Scientist: The site on this ArsR family transcriptional regulator from Aeromonas mixes hydrophobic side chains, including a tryptophan, with acids and bases. How does an antibody cover the greasy parts while accommodating both kinds of charge?

The target is: MSGKEFVLEDQRLIILKELKDQNGYETNDSILDVVLESWGHRISRDAVRTQICWLEEQNLVTTRTMGEYLIAKLTSRGFDVAKGDATVPGVKKPRPE

The starting Fv, numbered sequentially along each chain, is: VH: QVQLVQSGAEVKKPGSSVKVSCKASGGTSSDYDRHWVRQAPGQGLEWMGIIFLRRGGTYYNQRFKGRVTITADESTSTAYMELSSLRSEDTAVYYCARRGPFHRSTRLPGVWGQGTLVTVSS VL: DIVMTQTPLSLSVTPGQPASISCRSSQSIPPYLGKILLHWYLQKPGQSPQLLIYEVSNRFSGVPDRFSGSGSGTDFTLKISRVEAEDVGVYYCMQSRKLQPTFGQGTKLEIK

Co-folded model of the target and the binder:
């Protein structure tokens, strides 16, 4: 696994865990960008959107557009992955809660 | 060894605004984040918000949303906190803080400024 | 918001004796990315806060080994095995599990 793949897997887990902590299990890409930056992932908003779209392709989130914002919402499978009750290749495995 | 140096004490009247500065100097680690925390006399610590210097992203304690504005000038490694519509209850020491030099995460403020006393009185 | 409640609020200790400070959170603080984001700060008289213990049990650089931390879930403890005069000040726990961190109300430690 390349160093880039490890970094992406970490970013994806951070996104899922943050969505799990949000009211309604959803938030926008701008908040997720701040969350990622708080953990030291200094990536563009376009890069955040790319990760959100990747997660949607894996059926871990659903998305909708609201103005300039991309809203991501956890699916039930995404919730299980965020908890560590399920695993998906391409997402870093969290420690059980 | 990075240091955070804040602007001097201020005396303000109710209804006015105050802007406190916080400049990083002396370190070699990337200057990435600035937290603001206040402490009323004889009271505990209250987190106000954070800014990420490079891209200007902010996040605020909901208690202060609407009255606090945090800004930064990355080129001078300086962050600013402006609190508007001041009340006597805003009398406090205002601290800035940032991540320590050996931590990637900004969720652990490790370097603190000296504090700035803001007194709000008639 | 996660409310952090410290006990006791004030502690008077004979030099050389142990001290224990409890911090209880209003919600569980589960691990996030393998770390429990519960920290302890010391504010000595007239000084800015300084980091003492991070992620429950890790001593920050320069912190003597008489300081130790433990806990999980909602219940966390800071212990000083033998209190010294330089340990006086106010101790704060702080969670940063949420994007908005919150501090406990503080525990003032004094020498008898």
């Amino acid at each position: 696994m390349s160093g880039k793949e490890f970094v992406l897997e970490d970013q994806r887990l951070i996104i899922l865990k943050e969505l799990k902590d949000q009211n309604g299990y959803e938030t926008n890409d701008s908040i997720l960008d701040v969350v990622l930056e708080s953990w030291g992932h200094r990536i563009s908003r376009d890069a955040v959107r790319t990760q959100i779209c990747w997660l949607e392709e894996q059926n871990l989130v659903t998305t909708r557009t609201m103005g300039e914002y991309l809203i991501a919402k956890l699916t039930s499978r995404g919730f299980d992955v965020a908890k560590g009750d399920a695993t998906v290749p391409g997402v870093k495995k969290p420690r059980p809660e | 060894q990075v240091q955070l140096v804040q602007s001097g004490a201020e005396v303000k009247k109710p209804g006015s605004s105050v802007k406190v500065s916080c400049k990083a100097s002396g370190g070699t680690s990337s200057d990435y984040d600035r937290h603001w925390v206040r402490q009323a006399p004889g009271q505990g610590l209250e987190w106000m918000g954070i800014i990420f210097l490079r891209r200007g992203g902010t996040y605020y304690n909901q208690r202060f949303k609407g009255r606090v504005t945090i800004t930064a000038d990355e080129s001078t490694s300086t962050a600013y906190m402006e609190l508007s519509s001041l009340r006597s209850e805003d009398t406090a020491v205002y601290y800035c803080a940032r991540r320590g030099p050996f931590h990637r995460s900004t969720r652990l403020p490790g370097v603190w400024g000296q504090g700035t006393l803001v007194t709000v009185s008639s | 918001d996660i409310v952090m409640t410290q006990t006791p609020l004030s502690l008077s200790v004979t030099p050389g004796q142990p001290a224990s400070i409890s911090c209880r959170s209003s919600q569980s603080i589960p691990p996030y990315l393998g770390k429990i984001l519960l920290h302890w700060y010391l504010q000595k008289p007239g000084q800015s806060p300084q980091l003492l213990i991070y992620e429950v049990s890790n001593r920050f650089s320069g912190v003597p080994d008489r300081f130790s931390g433990s806990g999980s879930g909602t219940d966390f403890t800071l212990k000083i095995s033998r209190v010294e005069a330089e340990d006086v000040g106010v101790y704060y726990c702080m969670q940063s599990r949420k994007l908005q961190p919150t501090f406990g109300q503080g525990t003032k430690l004094e020498i008898k």

Colleague: We can compare each variant with the working design, meaning the best so far. All structures here are modeled, and the outcomes are predictions drawn from them rather than measurements.

Scientist: What happens with heavy-chain R107H in CDR-H3 and light-chain R97P in CDR-L3?

Colleague: That variant scores far below the start. Heavy-chain R107 hydrogen-bonds to target S38 and lies against W39, while light-chain R97 forms a salt bridge with target D21. Proline cannot supply that charge, but the variant has no reliable modeled placement, so the cause is uncertain.

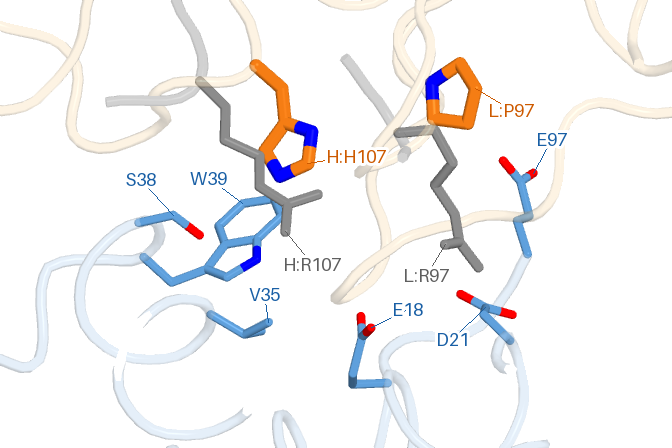
Heavy-chain R107H and light-chain R97P near target D21, S38 and W39, with old side chains gray, new ones orange and target residues blue. Dashes in these pictures mark polar contacts in a single prediction; the text goes by what most predictions agree on, which may be fewer bonds.

Scientist: And light-chain Y32F/R97K?

Colleague: Predicted affinity increases, and this becomes the working design. In CDR-L1, phenylalanine keeps tyrosine's contacts with target K17 and W39 and adds E18, so the hydroxyl seems dispensable. Lysine preserves the salt bridge to target D21, and light-chain L33 gains contact with target W39. Neither replacement can take sole credit.

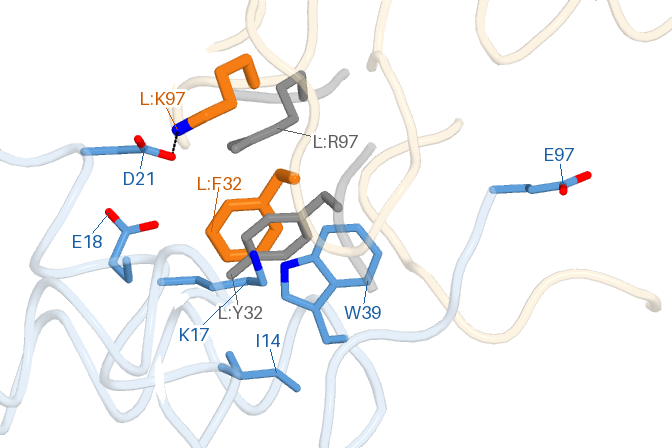
Light-chain Y32F/R97K with target K17, E18, D21 and W39.

Scientist: What about light-chain L33W, also in CDR-L1?

Colleague: Computed binding goes down sharply. Leucine sits against target L13, I14, K17 and W39. The much larger indole probably cannot fit among them, though there is no dependable structure to show a clash.

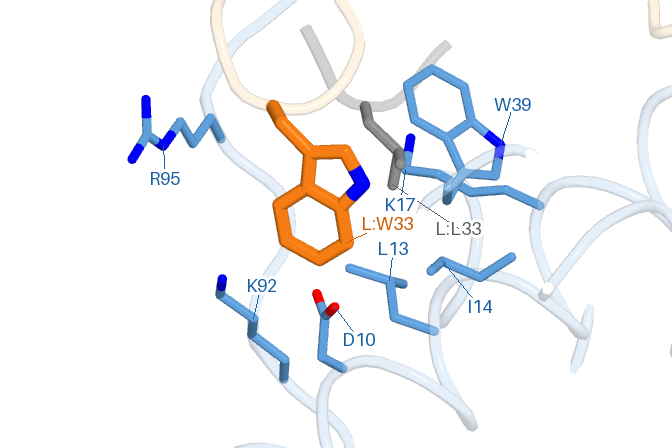
Light-chain L33W among target L13, I14, K17 and W39.

Scientist: How does heavy-chain G57S/G100P fare?

Colleague: It is predicted to be strongly advantageous, and both replacements carry forward. Neither glycine has a steady target contact. Serine, in CDR-H2, adds a hydrogen bond to target E37, and nearby heavy-chain R55 and Y59 gain packing against target E37 and V34, respectively, although heavy-chain S105 loses a hydrogen bond. Proline makes no lasting contact but may stiffen CDR-H3, so either replacement could contribute.

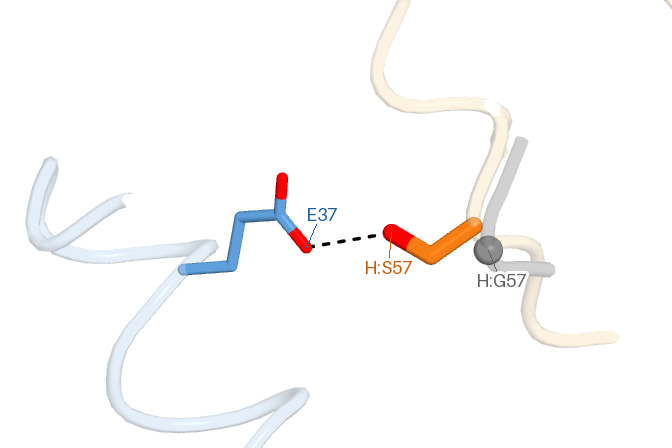
Heavy-chain G57S beside target E37.

Scientist: Take heavy-chain Y32G, in CDR-H1, with light-chain L99P, in CDR-L3.

Colleague: Predicted affinity decreases greatly. Glycine gives up tyrosine's hydrogen bond and packing with target R42. Leucine covers target V34 and V35, whereas proline only grazes E18, I31 and V35. Contacts gained elsewhere apparently cannot make up for uncovering both patches.

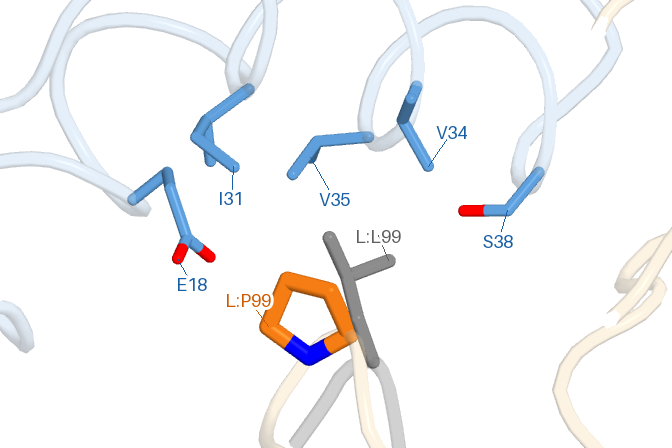
Light-chain L99P with target E18, I31, V34 and V35.

Scientist: Suppose heavy-chain R107H comes with light-chain P30H, in CDR-L1?

Colleague: The pair scores below the working design. Heavy-chain H107 keeps arginine's hydrogen bond to target S38, adds one to W39, and rests against both. Light-chain H30 loses proline's faint touch on target D21, and heavy-chain R55 stops packing against target R42. These contacts do not clearly explain the decline.

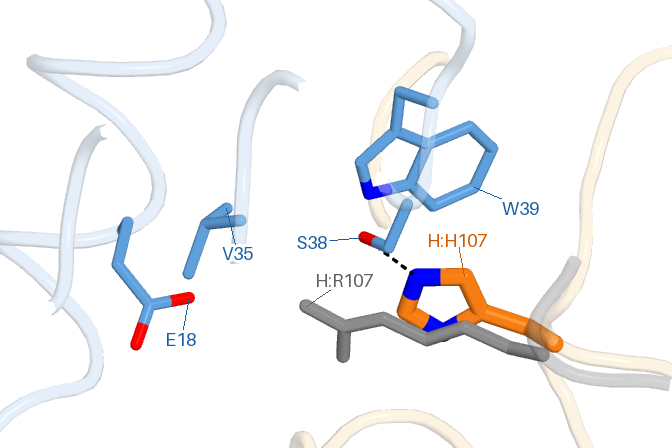
Heavy-chain R107H beside target S38 and W39.

Scientist: What of heavy-chain T106P, in CDR-H3, with light-chain L33Q?

Colleague: Computed binding goes down. Threonine hydrogen-bonds to the backbone of target S38, partly through its own backbone. Proline, lacking both an amide hydrogen and a hydroxyl, merely lies against target S38 and W39. Glutamine trades leucine's hydrophobic contacts with target I14 and W39 for a hydrogen bond to target D10, which loses its salt bridge with heavy-chain R104. Either trade could be costly.

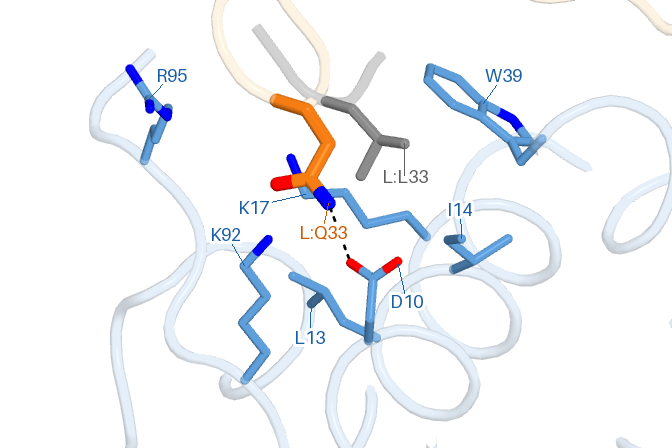
Light-chain L33Q near target D10, I14 and W39.

Scientist: And light-chain F32Y/L99R?

Colleague: That is predicted to be severely damaging, and no trustworthy complex emerges. Phenylalanine contacts target I14, K17, E18 and W39, but tyrosine is accommodated there in the starting design. Suspicion therefore falls more on arginine, which puts a charge where leucine meets the hydrophobic target V34 and V35.

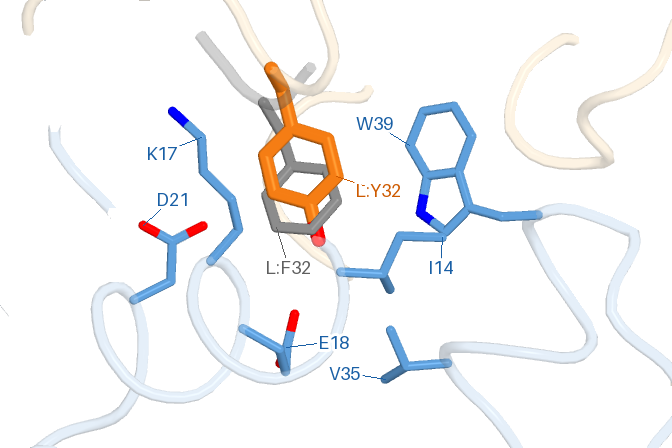
Light-chain F32Y with target I14, K17, E18 and W39.

Scientist: How about heavy-chain R104G, in CDR-H3, with light-chain K97Q?

Colleague: Predicted affinity decreases. Arginine forms a salt bridge with target D10 and a hydrogen bond to the backbone of W39, while glycine hardly reaches that tryptophan. Glutamine turns lysine's salt bridge with target D21 into a plain hydrogen bond. Both remove a positive partner from a target acid, which plausibly explains the loss.

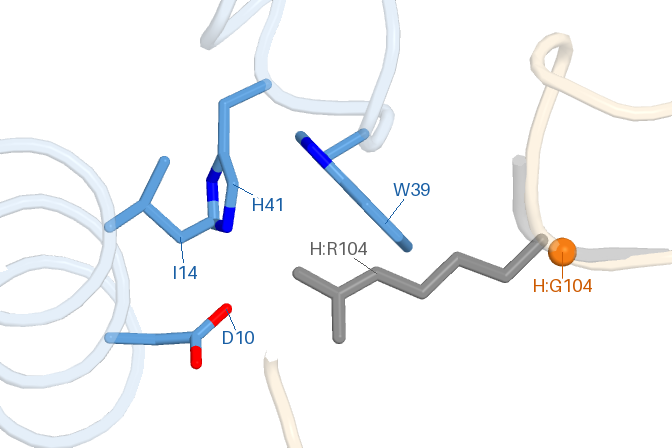
Heavy-chain R104G near target D10 and W39.

Scientist: What does heavy-chain R54L do in CDR-H2?

Colleague: Computed binding goes up, and leucine joins the working design. The old arginine lies against target R42, putting two positive charges close together. Leucine keeps the contact and presumably relieves the repulsion. Its neighbor, heavy-chain R55, also shifts its packing from target E37 to I43 and S44.

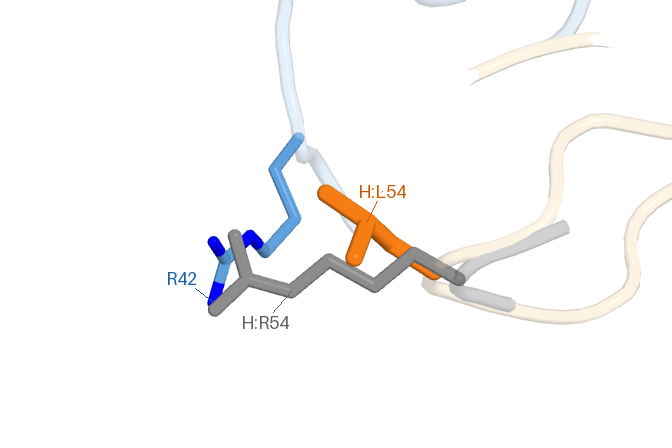
Heavy-chain R54L beside target R42.

Scientist: Consider heavy-chain Y32I/R107V.

Colleague: It scores far below the working design. Tyrosine now hydrogen-bonds to the backbone of target E37 and rests on G40, and isoleucine holds neither contact. Valine only brushes target S38, losing arginine's hydrogen bond there and its contact with W39. These branched, nonpolar side chains seem too short for either job.

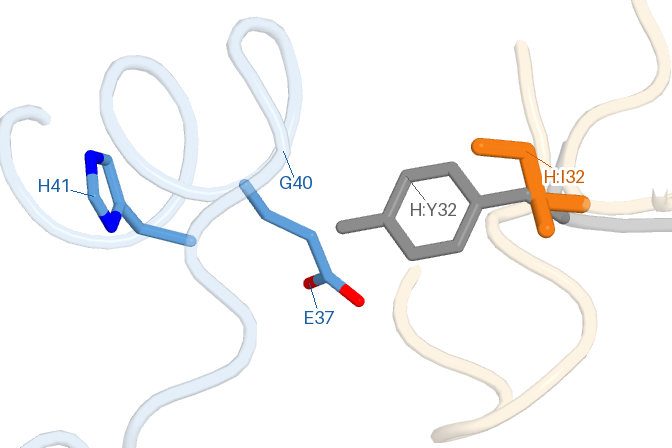
Heavy-chain Y32I with target E37, G40 and H41.

Scientist: And heavy-chain S105R, in CDR-H3, with light-chain K35L, in CDR-L1?

Colleague: Together they are predicted to be damaging. Arginine touches target W39 as serine does, and leucine adds a contact there that lysine lacks. However, heavy-chain R104 loses its salt bridge to target D10, heavy-chain T106 its packing with target S38, and light-chain F32 its contact with target I14. Extra bulk around the tryptophan may displace these neighbors.

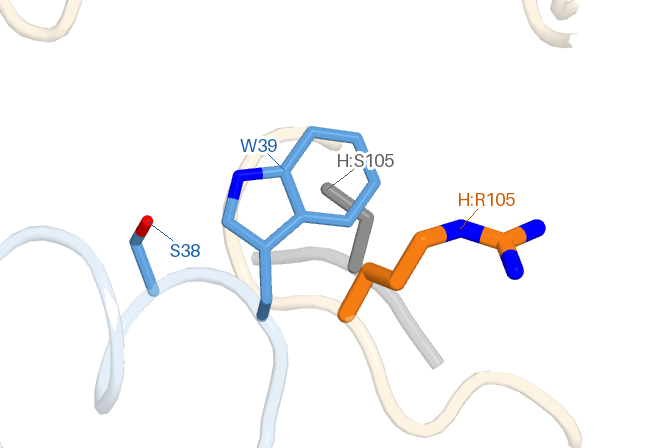
Heavy-chain S105R beside target S38 and W39.

Scientist: Where does heavy-chain F52L/S57G land?

Colleague: Far below the working design. In CDR-H2, phenylalanine spans target V34, E37 and S38, but leucine misses S38. Glycine forfeits serine's hydrogen bond to target E37. Heavy-chain Y32 also loses its contacts, and heavy-chain R55 its salt bridge with target D33, suggesting a disturbance beyond the replaced positions.

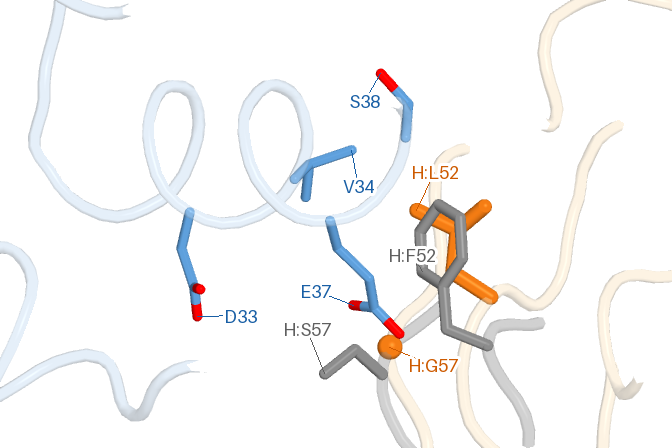
Heavy-chain F52L/S57G with target D33, V34, E37 and S38.

Scientist: What about heavy-chain S105N with light-chain K98R, in CDR-L3?

Colleague: Predicted affinity decreases steeply. Asparagine retains serine's contact with target W39, and arginine just grazes target D21, where lysine has no steady contact. Heavy-chain R107 comes off target W39, and light-chain F32 off target I14. Crowding is again possible, but these modest changes do not explain so large a drop.

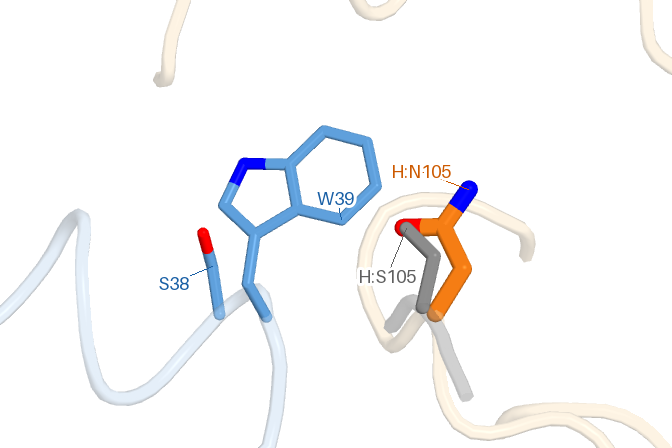
Heavy-chain S105N beside target S38 and W39.

Scientist: And heavy-chain Y32H/S57H?

Colleague: Computed binding goes down. Heavy-chain H32 hydrogen-bonds to target R42 instead of engaging E37 and G40. Heavy-chain H57 keeps the hydrogen bond to target E37 and adds packing against D33 and V34. Meanwhile, heavy-chain F52 loses target V34, and heavy-chain R55 its packing with target I43 and S44, so the new contacts may displace more useful ones.

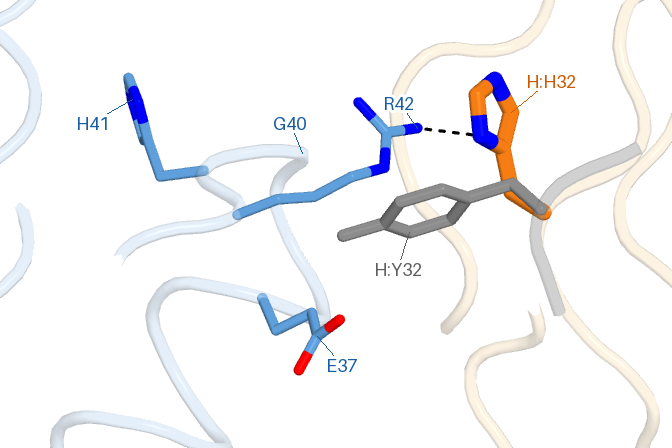
Heavy-chain Y32H near target E37, G40 and R42.

Scientist: Which design is best overall?

Colleague: The one carrying heavy-chain R54L/G57S/G100P and light-chain Y32F/R97K. It scores far above the start, with a confidently modeled interface.

Its sequence is: VH: QVQLVQSGAEVKKPGSSVKVSCKASGGTSSDYDRHWVRQAPGQGLEWMGIIFLLRGSTYYNQRFKGRVTITADESTSTAYMELSSLRSEDTAVYYCARRPPFHRSTRLPGVWGQGTLVTVSS VL: DIVMTQTPLSLSVTPGQPASISCRSSQSIPPFLGKILLHWYLQKPGQSPQLLIYEVSNRFSGVPDRFSGSGSGTDFTLKISRVEAEDVGVYYCMQSKKLQPTFGQGTKLEIK

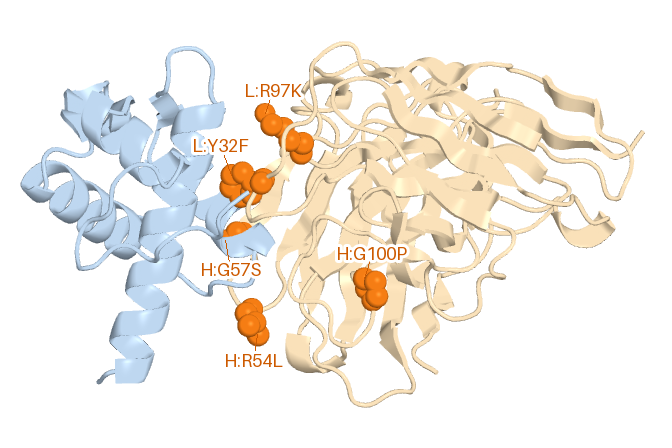
The final complex, with target pale blue, binder pale orange and side chains that differ from the start as orange spheres.

Scientist: So what does this target want from a binder?

Colleague: The predictions favor closely fitted hydrophobic side chains: light-chain F32, L33 and L37 around target W39, and light-chain L99 and heavy-chain F52 over target V34. They favor hydrogen bonds from heavy-chain Y32 and S57 to target E37, and from heavy-chain T106 and R107 to target S38. Positive side chains at heavy-chain 104 and 55 and light-chain 97 appear to suit target D10, D33 and D21, respectively, while neutral leucine at heavy-chain 54 suits target R42.

Most replacements come in pairs, so the clearest things to avoid are tryptophan at light-chain 33 and arginine at heavy-chain 54. More tentatively, the predictions favor keeping heavy-chain 105 small, keeping proline out of hydrogen-bonding positions, and keeping polar replacements off the hydrophobic patches.